Target, a MarR family transcriptional regulator from Pseudomonadota: MRTPASPSQGSSPASAGAAPPGPRGCTNLQLRRLSRTVSRWYDDDVRSLGLKGSQYALLSHVVKLGPLQPGALARALGLDASTLTRNLRPLIAAGWLALNAGPDARSRLVVATPAGAALREQAQRRWRRSQERVNQALGPARVVALHALLDECAALLLAAETAADCELQATT
Starting binder, a 68-residue minibinder: MTEEERKAAELKFYQGEFRKLAELFDRIERRAADGDDGTDEDFARLARAYERLWSQMGPEMQDAIDSQ

Modelled complex:
Amino acid sequence: MRTPASPSQGSSPASAGAAPPGPRGCTNLQLRRLSRTVSRWYDDDVRSLGLKGSQYALLSHVVKLGPLQPGALARALGLDASTLTRNLRPLIAAGWLALNAGPDARSRLVVATPAGAALREQAQRRWRRSQERVNQALGPARVVALHALLDECAALLLAAETAADCELQATT
Amino acid sequence: MTEEERKAAELKFYQGEFRKLAELFDRIERRAADGDDGTDEDFARLARAYERLWSQMGPEMQDAIDSQ
């Protein structure tokens, strides 16, 4: 492969007032594309344990927050009650979660079994291994900068939503 | 304030409180993933916060928030 030999960009006028390039493209599309690419690095490790990502999230919440009532668990996961019930069923059938009697006759507590806790620990170790591979591929410094930027952007967008809500309340 | 406006405000308040707890879970989980061995007590406090918040709501408010 021949390397281009000529410096062909020399005739462009250097604008003394040239600003940095402004935003181009769709942020949502770029984030979705990157997310799909990055996710492939994690899915094989966790999938080898027989867990989907949503199942890991459910299992992890019960291990860390349980015992707790299904309604509180649904709120923690951002799920409605019917979706939680559907997602609990296979984990209970597998023996990783259980429903125990709650404080009164009508309430139940979701608990993690010892097998579920052990499985969650295995999954987290594989997640760490996947994270190490990503760190090497991008470089640790770049990963740190990326995480910081993502956290900052999330905070700024939430603040902008809150400010917009306050403006609407003040004008009504 | 009408009864409907009061219920809507209460619903929005609880939705906000649950969102804050979910964000806290994510932060503690990231610390644990980074090897912070001291996160077990943070998770325990969070678990109690979820139970208190859920128990504060009456059955009508619990049903309302679940139907979102």
């Amino acid at each position: 492969m021949r390397t281009p030999a000529s410096p062909s960009q020399g005739s462009s006028p250097a604008s003394a007032g040239a600003a940095p390039p402004g935003p181009r493209g769709c942020t949502n599309l770029q984030l979705r594309r990157l997310s799909r690419t990055v996710s492939r690095w994690y899915d094989d490790d966790v999938r080898s344990l027989g867990l989907k990502g949503s199942q890991y999230a459910l299992l992890s919440h019960v291990v860390k927050l349980g015992p707790l009532q299904p309604g509180a668990l649904a709120r923690a996961l951002g799920l409605d009650a019917s979706t939680l019930t559907r997602n609990l069923r296979p984990l209970i059938a597998a023996g990783w979660l259980a429903l125990n009697a709650g404080p009164d006759a009508r309430s139940r507590l979701v608990v993690a079994t010892p097998a579920g806790a052990a499985l969650r620990e295995q999954a987290q170790r594989r997640w760490r291994r996947s994270q190490e591979r990503v760190n090497q591929a991008l470089g640790p410094a770049r990963v740190v900068a990326l995480h910081a930027l993502l956290d900052e952007c999330a905070a700024l967008l939430l603040a902008a939503e809150t400010a917009a809500d306050c403006e609407l309340q003040a004008t009504t | 304030m009408t009864e409907e406006e009061r219920k809507a405000a209460e619903l929005k308040f609880y939705q906000g409180e649950f969102r804050k707890l979910a964000e806290l879970f994510d932060r503690i989980e990231r610390r644990a993933a980074d090897g912070d061995d001291g996160t077990d007590e943070d998770f325990a406090r969070l678990a109690r916060a979820y139970e208190r918040l859920w128990s504060q709501m009456g059955p009508e408010m619990q049903d309302a928030i679940d139907s979102q």

MarR family proteins are DNA-binding regulators of transcription. The binder is a small bundle of three helices, and the surface it covers is mostly helical. That surface mixes greasy residues (the target's Leu65, Ala76, Ala154 and Leu158) with basic ones (Lys64, Arg75, Arg120) and acidic ones (Asp151, Glu161). In the starting model, binder helix 1 sets Phe25 against the target's His61, Lys64 and Leu65, while Glu29 pairs with Arg120 and Arg30 with Asp151. Helix 2 brings Phe43, Leu46, Ala47, Tyr50 and Trp54, and helix 3 adds Ile65 and Asp66 near Arg75. All structures and outcomes here are computed by a prediction model; none is measured in the lab. Each mutant is compared with the parent, the best design so far.

The first mutant combines three edits: Glu29 to Arg, Ala47 to Lys and Glu51 to Asp. It underperforms the parent in silico by a wide margin, and the parent stays. In the parent, Glu29 hydrogen-bonds to the target's Ser60 and forms a salt bridge with Arg120, Ala47 lies against Leu65, and Glu51 has no steady partner. The mutant's predicted placement is too uncertain to read new contacts from. A likely contributor is charge, since Arg29 would face Arg120 with like charge, but the three edits are not separated.

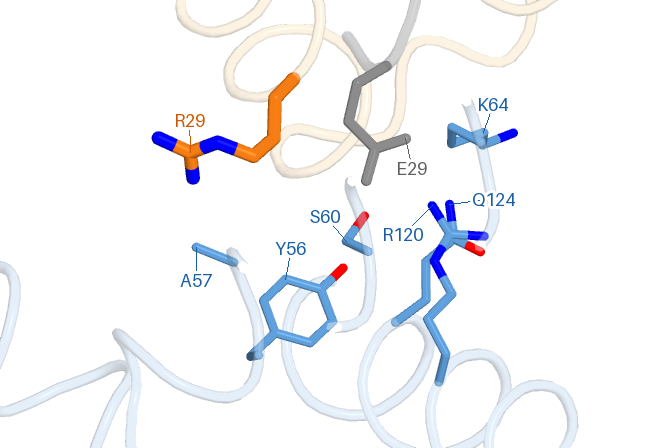
Glu29 to Arg, with the old side chain in gray, the new one in orange and target residues including Ser60, Lys64 and Arg120 in blue. Only one of the repeated predictions is pictured each time, with dashes for its possible hydrogen bonds; a bond that most other predictions lack is treated as absent in the text.

A single edit follows on helix 1, Phe25 to Tyr. This mutant outperforms the parent in silico and becomes the new parent. Phe25 rests against the target's His61, Lys64 and Leu65; Tyr25 keeps His61 and Leu65 but gives up Lys64. The gain probably reflects a ring that still covers Leu65 while its added hydroxyl suits the polar surroundings of Ser60 and His61, although no new hydrogen bond appears in this model.

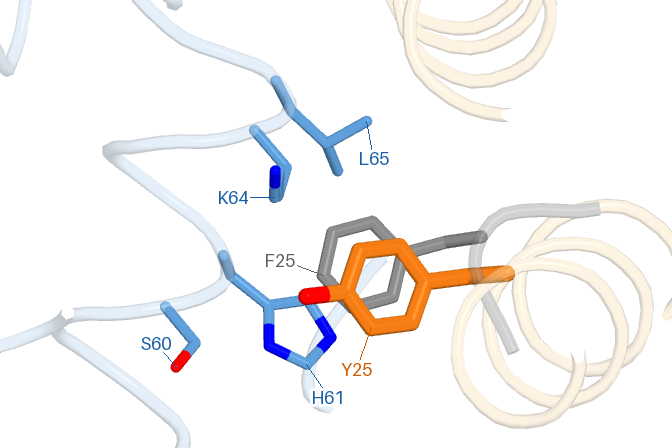
Phe25 to Tyr, beside the target's Ser60, His61, Lys64 and Leu65.

Ala22 to Trp, Tyr25 to Lys and Phe43 to Leu are tried together. The result underperforms the parent by a large margin, so Tyr25 remains. Ala22 only grazes the target's Ala76, Tyr25 covers His61 and Leu65, and Phe43 lies on Lys64. No dependable pose emerges for the mutant. Lys25 would replace an aromatic ring with a flexible positive charge beside Leu65, a plausible part of the loss, but the blame cannot be divided.

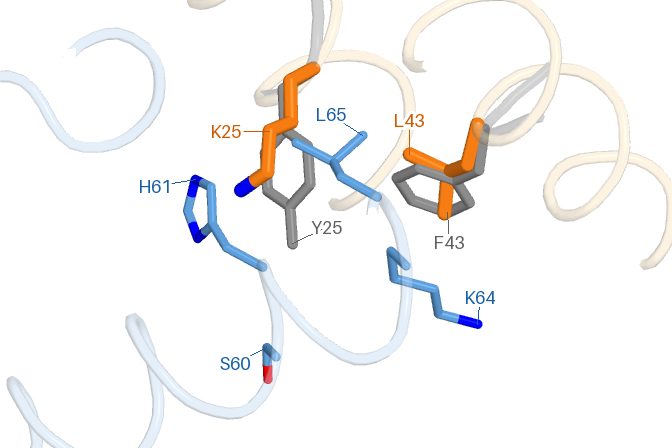
Tyr25 to Lys and Phe43 to Leu, laid onto the parent's pose near the target's Ser60, His61, Lys64 and Leu65.

Another triple mutant carries Lys20 to Arg, Phe43 to Trp and Asp66 to Glu. It performs about level with the parent in silico, and the parent is kept. Trp43 still covers the target's Lys64, as Phe43 does. Glu66 moves from Ala81 to Gly71, and Arg20 loses a faint touch on Leu158. Elsewhere, Arg19 loses its salt bridge with Glu161 and Trp54 its contact with Arg75. The even result may reflect how conservative the edits are: each keeps the charge or aromatic character of its position.

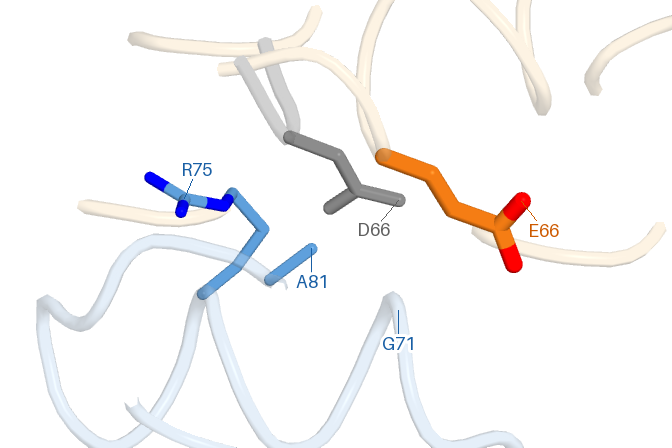
Asp66 to Glu, near the target's Gly71, Arg75 and Ala81.

The next set is Glu29 to Trp, Glu51 to Arg and Gln68 to Val. It falls far short of the parent in silico and is dropped. Glu29 holds a salt bridge with the target's Arg120, whereas Glu51 and Gln68 make only slight contact with Gln69 and Asp80. The mutant's position on the target is unreliable. Trp29 cannot supply the negative charge that pairs with Arg120, which may matter most here, though the other two edits could contribute.

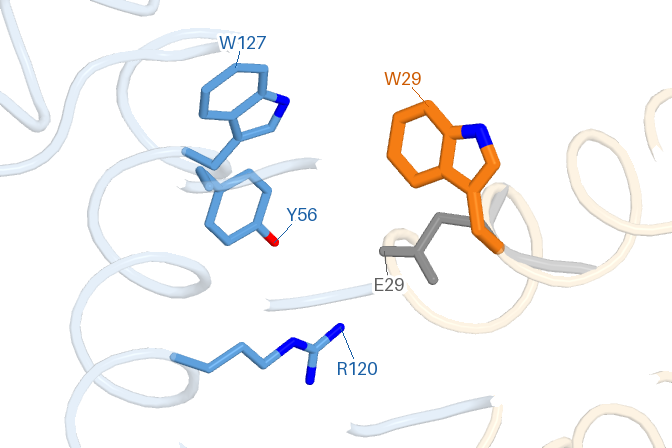
Glu29 to Trp, laid onto the parent's pose near the target's Tyr56, Arg120 and Trp127.

Arg19 to Tyr, Glu23 to Gln and Asp66 to Phe make up another mutant. Again the parent wins by a large margin and is retained. Arg19 pairs with the target's Glu161, Glu23 lightly touches Leu158, and Asp66 sits against Ala81. With no trustworthy pose, the replacements' contacts are unknown. Two charged side chains facing oppositely charged target residues are lost at once, a reasonable but unproven explanation.

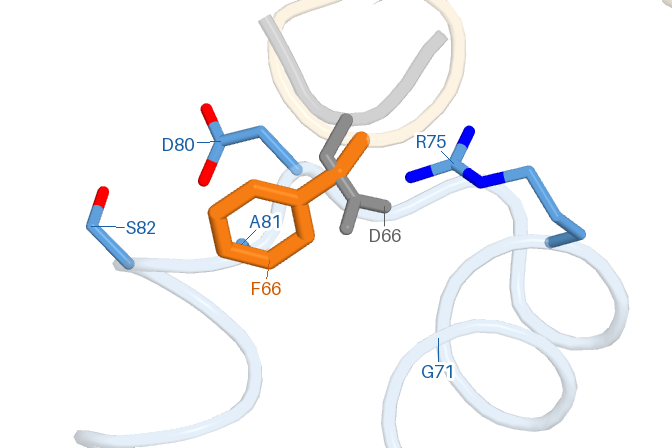
Asp66 to Phe, laid onto the parent's pose near the target's Gly71, Arg75, Asp80, Ala81 and Ser82.

Ala33 to Ser, Phe43 to Tyr and Asp66 to Ser come next as a group. The mutant underperforms strongly in silico, leaving the parent unchanged. Ala33 has slight contact with the target's Arg128, Phe43 covers Lys64, and Asp66 rests on Ala81 with Arg75 nearby. The mutant cannot be placed with confidence. Ser66 removes a negative charge close to Arg75, which may hurt, but the contacts do not show which edit dominates.

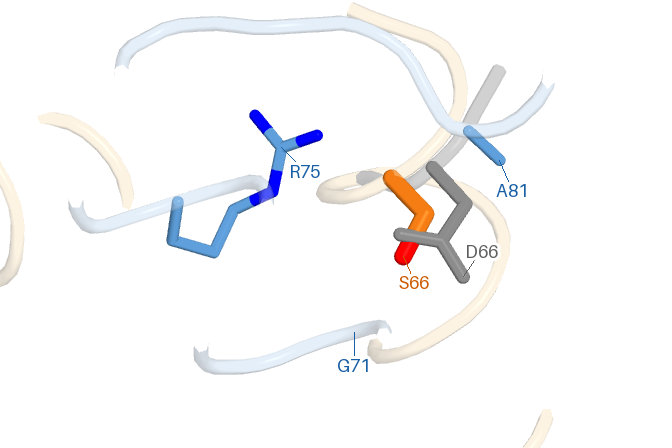
Asp66 to Ser, laid onto the parent's pose near the target's Gly71, Arg75 and Ala81.

Now Glu23 to Asp, Tyr25 to Glu and Ile65 to Glu are combined. This mutant is far behind the parent, which carries on. Glu23 makes only a light contact with the target's Leu158, Tyr25 covers His61 and Leu65, and Ile65 lies on Arg75. The model does not settle on a clear pose. Glu25 would put a charge where a ring covers greasy Leu65, a likely but unisolated cost.

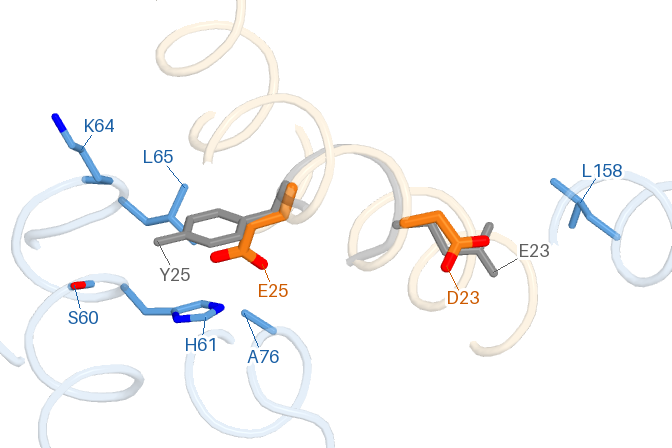
Tyr25 to Glu and Glu23 to Asp, laid onto the parent's pose near target residues including His61, Leu65 and Leu158.

Ala33 to Arg, Ala47 to Ile and Glu51 to His form the following mutant. It too underperforms by a wide margin, and the parent stands. Ala33 lightly meets the target's Arg128, Ala47 fits against Leu65, and Glu51 grazes Gln69. The new side chains have no reliable modelled contacts. Arg33 would bring like charge and much more bulk toward Arg128, one possible reason among three edits.

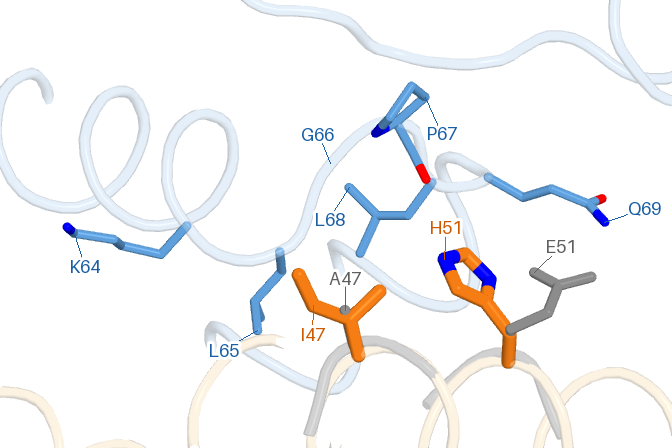
Ala47 to Ile and Glu51 to His, laid onto the parent's pose near target residues including Leu65 and Gln69.

A bulkier set changes Ala22 to Val, Glu23 to Tyr and Ala47 to Phe. In silico it does much worse than the parent and is not carried forward. Ala22 and Glu23 have only slight contacts, with the target's Ala76 and Leu158, while Ala47 lies against Leu65. The pose is again uncertain. All three side chains grow, so crowding is a fair suspicion, but the trial cannot say where.

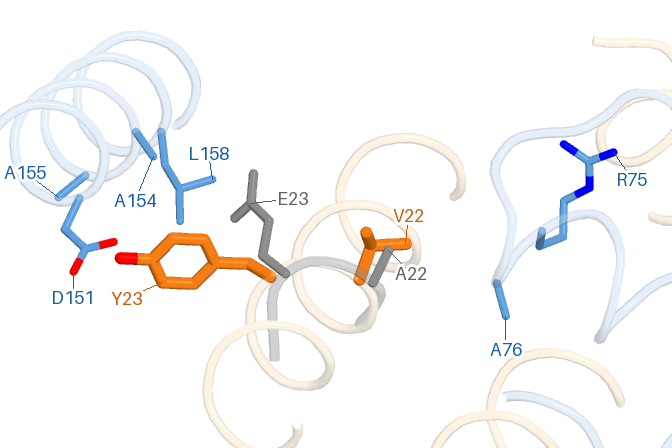
Ala22 to Val and Glu23 to Tyr, laid onto the parent's pose near target residues including Ala76, Asp151 and Leu158.

Trp54 to Leu is tested alone. The mutant underperforms the parent by a large margin, so Trp54 stays. Trp54 spreads across the target's Gln69, Gly71, Ala72 and Arg75, and no dependable pose survives its replacement. Leucine is greasy too, but smaller and not aromatic, so it probably cannot cover the same surface. Here the loss belongs to this one edit.

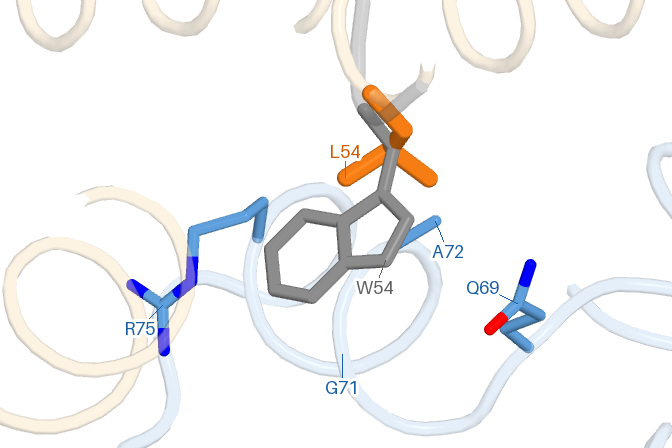
Trp54 to Leu, laid onto the parent's pose near the target's Gln69, Gly71, Ala72 and Arg75.

Tyr25 to Thr, also alone, asks whether a hydroxyl suffices without the ring. It does not in silico: the mutant falls far below the parent, which is kept. Tyr25 covers the target's His61 and Leu65, while Thr25 yields no reliable placement. Threonine is much smaller, and the missing ring is the likely reason.

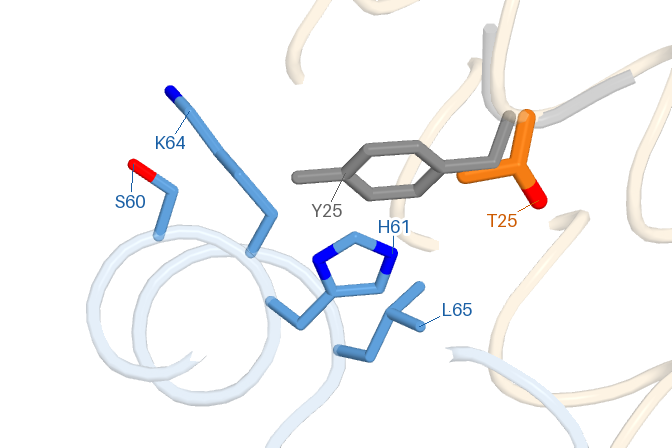
Tyr25 to Thr, laid onto the parent's pose near the target's Ser60, His61, Lys64 and Leu65.

Asp66 to Phe returns, this time by itself. It underperforms heavily, and Asp66 is retained. Asp66 touches the target's Ala81 close to Arg75; the mutant has no clear pose. Losing the negative charge near Arg75 is the probable cost. This edit alone is enough to produce a large predicted loss, though that does not clear its partners in the earlier triple mutant.

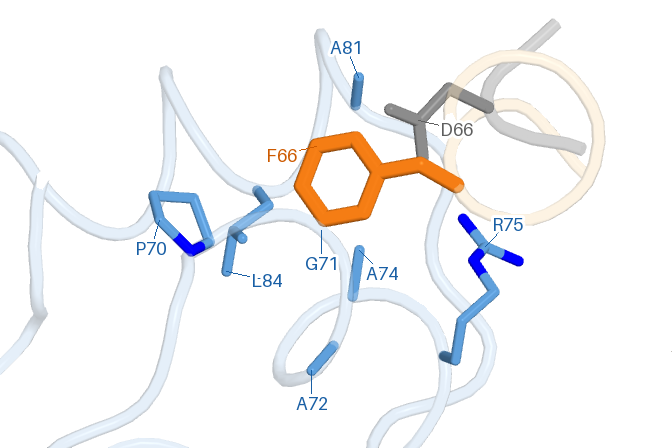
Asp66 to Phe, laid onto the parent's pose near target residues including Gly71, Arg75 and Ala81.

Glu23 to Asp, Tyr25 to His and Glu29 to Gln are then made together. The parent outperforms this mutant by far and remains in place. Glu23 only brushes the target's Leu158, Tyr25 covers His61 and Leu65, and Glu29 pairs with Arg120. No firm pose is predicted. Gln29 is neutral and cannot keep that salt bridge, which may explain part of the fall; His25, a smaller ring, may add to it.

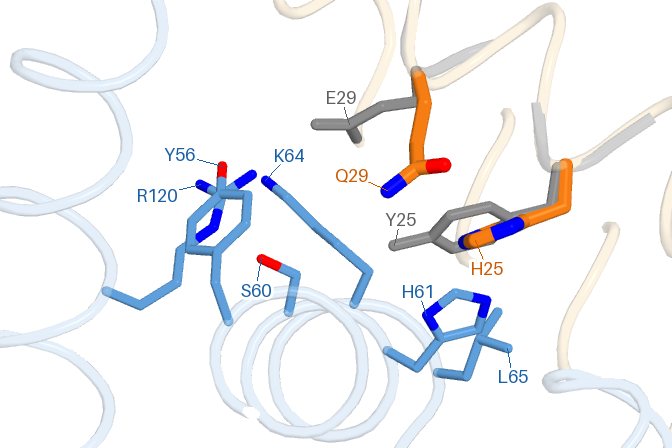
Tyr25 to His and Glu29 to Gln, laid onto the parent's pose near target residues including Ser60, Leu65 and Arg120.

Phe13 to Arg, Glu23 to Tyr and Ile65 to Phe make the next mutant. It outperforms the parent in silico and becomes the new parent. Tyr23 exchanges a light touch on the target's Leu158 for packing against Ala154 and Leu158 and a hydrogen bond to Asp151. Arg13, where Phe13 had no steady contact, lightly meets Asp165, Cys166 and Gln169, and Phe65 still covers Arg75. The binder also shifts: Tyr25 gains hydrogen bonds to Ser60 and to the backbone of Ser60 and His61, while Ala47 leaves Leu65 and Trp54 leaves Gly71 and Ala72. Tyr23's mix of ring and hydroxyl seems to suit its mixed surroundings, but the gain belongs to the set.

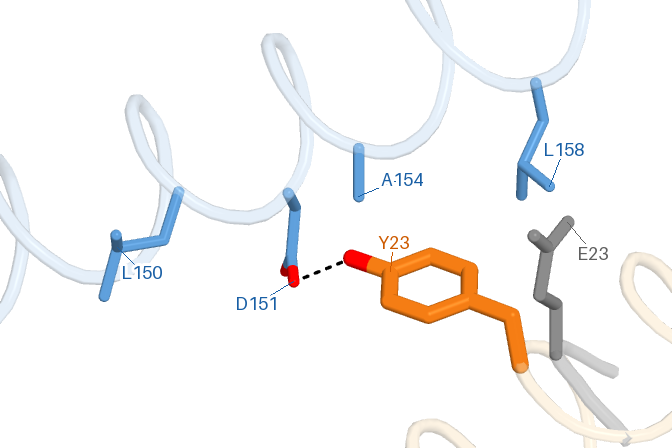
Glu23 to Tyr, near the target's Leu150, Asp151, Ala154 and Leu158.

Finally, Ala9 to Val, Arg19 to Glu and Arg27 to Gln are combined. The mutant underperforms the parent, plainly but less severely than many before it, and is set aside. Arg19 pairs with the target's Glu161; Glu19 puts like charge there, a probable source of loss. Val9 moves from Gln169 to Leu168, and Gln27 keeps a faint touch on Asp151. Ala47, Glu51 and Trp54 gain contacts with Leu65, Gln69 and Gly71, but Tyr23 loses Asp151 and Leu158, and Tyr25 loses its bond to the backbone of Ser60.

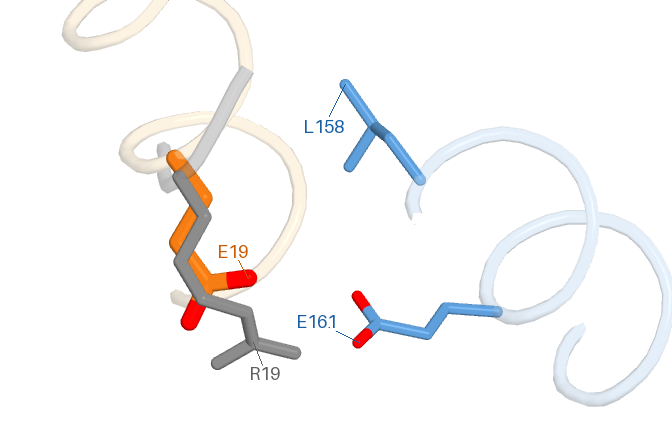
Arg19 to Glu, near the target's Leu158 and Glu161.

The overall best is therefore the parent of that last trial, carrying Phe13 to Arg, Glu23 to Tyr, Phe25 to Tyr and Ile65 to Phe. It is predicted to be far better than the start, with a confidently modelled interface.
Final binder: MTEEERKAAELKRYQGEFRKLAYLYDRIERRAADGDDGTDEDFARLARAYERLWSQMGPEMQDAFDSQ

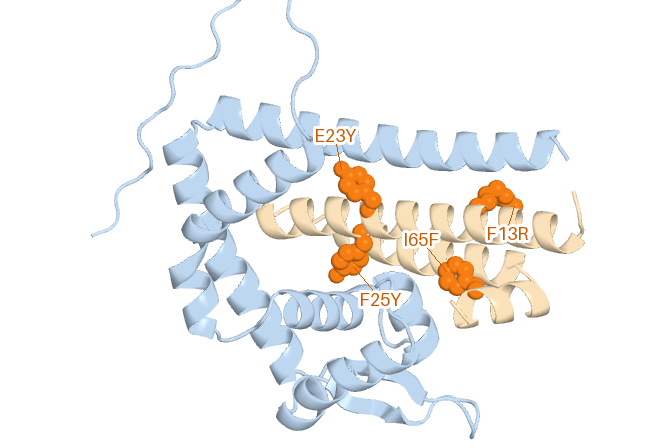
The whole final complex, with the target in pale blue, the binder in pale orange and the side chains that differ from the start as orange spheres.

What the predictions favor is a binder whose aromatic side chains also suit polar neighbors, framed by matched charges. Position 25 wants tyrosine: phenylalanine is weaker, threonine alone fails badly, and lysine, glutamate and histidine all sit in failed sets. Position 54 wants tryptophan's broad surface rather than leucine. Position 66 wants an acid near the target's Arg75; phenylalanine alone is very costly, while glutamate is tolerated within an even-scoring set.

Other lessons are less certain because edits came together. Glutamate at 29, facing Arg120, and arginine at 19, facing Glu161, look worth keeping, since no set that replaces glutamate 29 succeeds and none that reverses or removes the charge at 19 does. Tyrosine at 23 makes good modelled contacts with Asp151, Ala154 and Leu158, yet appears in both a failed set and a successful one, so its setting matters. An aromatic residue at 65 is compatible with Arg75, and at 43 phenylalanine or tryptophan can cover Lys64. Alanine at 47 is the cautious choice, as every set with a larger residue there fails. The main things to avoid are small or charged replacements at 25, loss of the acid at 66, and like charges facing each other across the interface.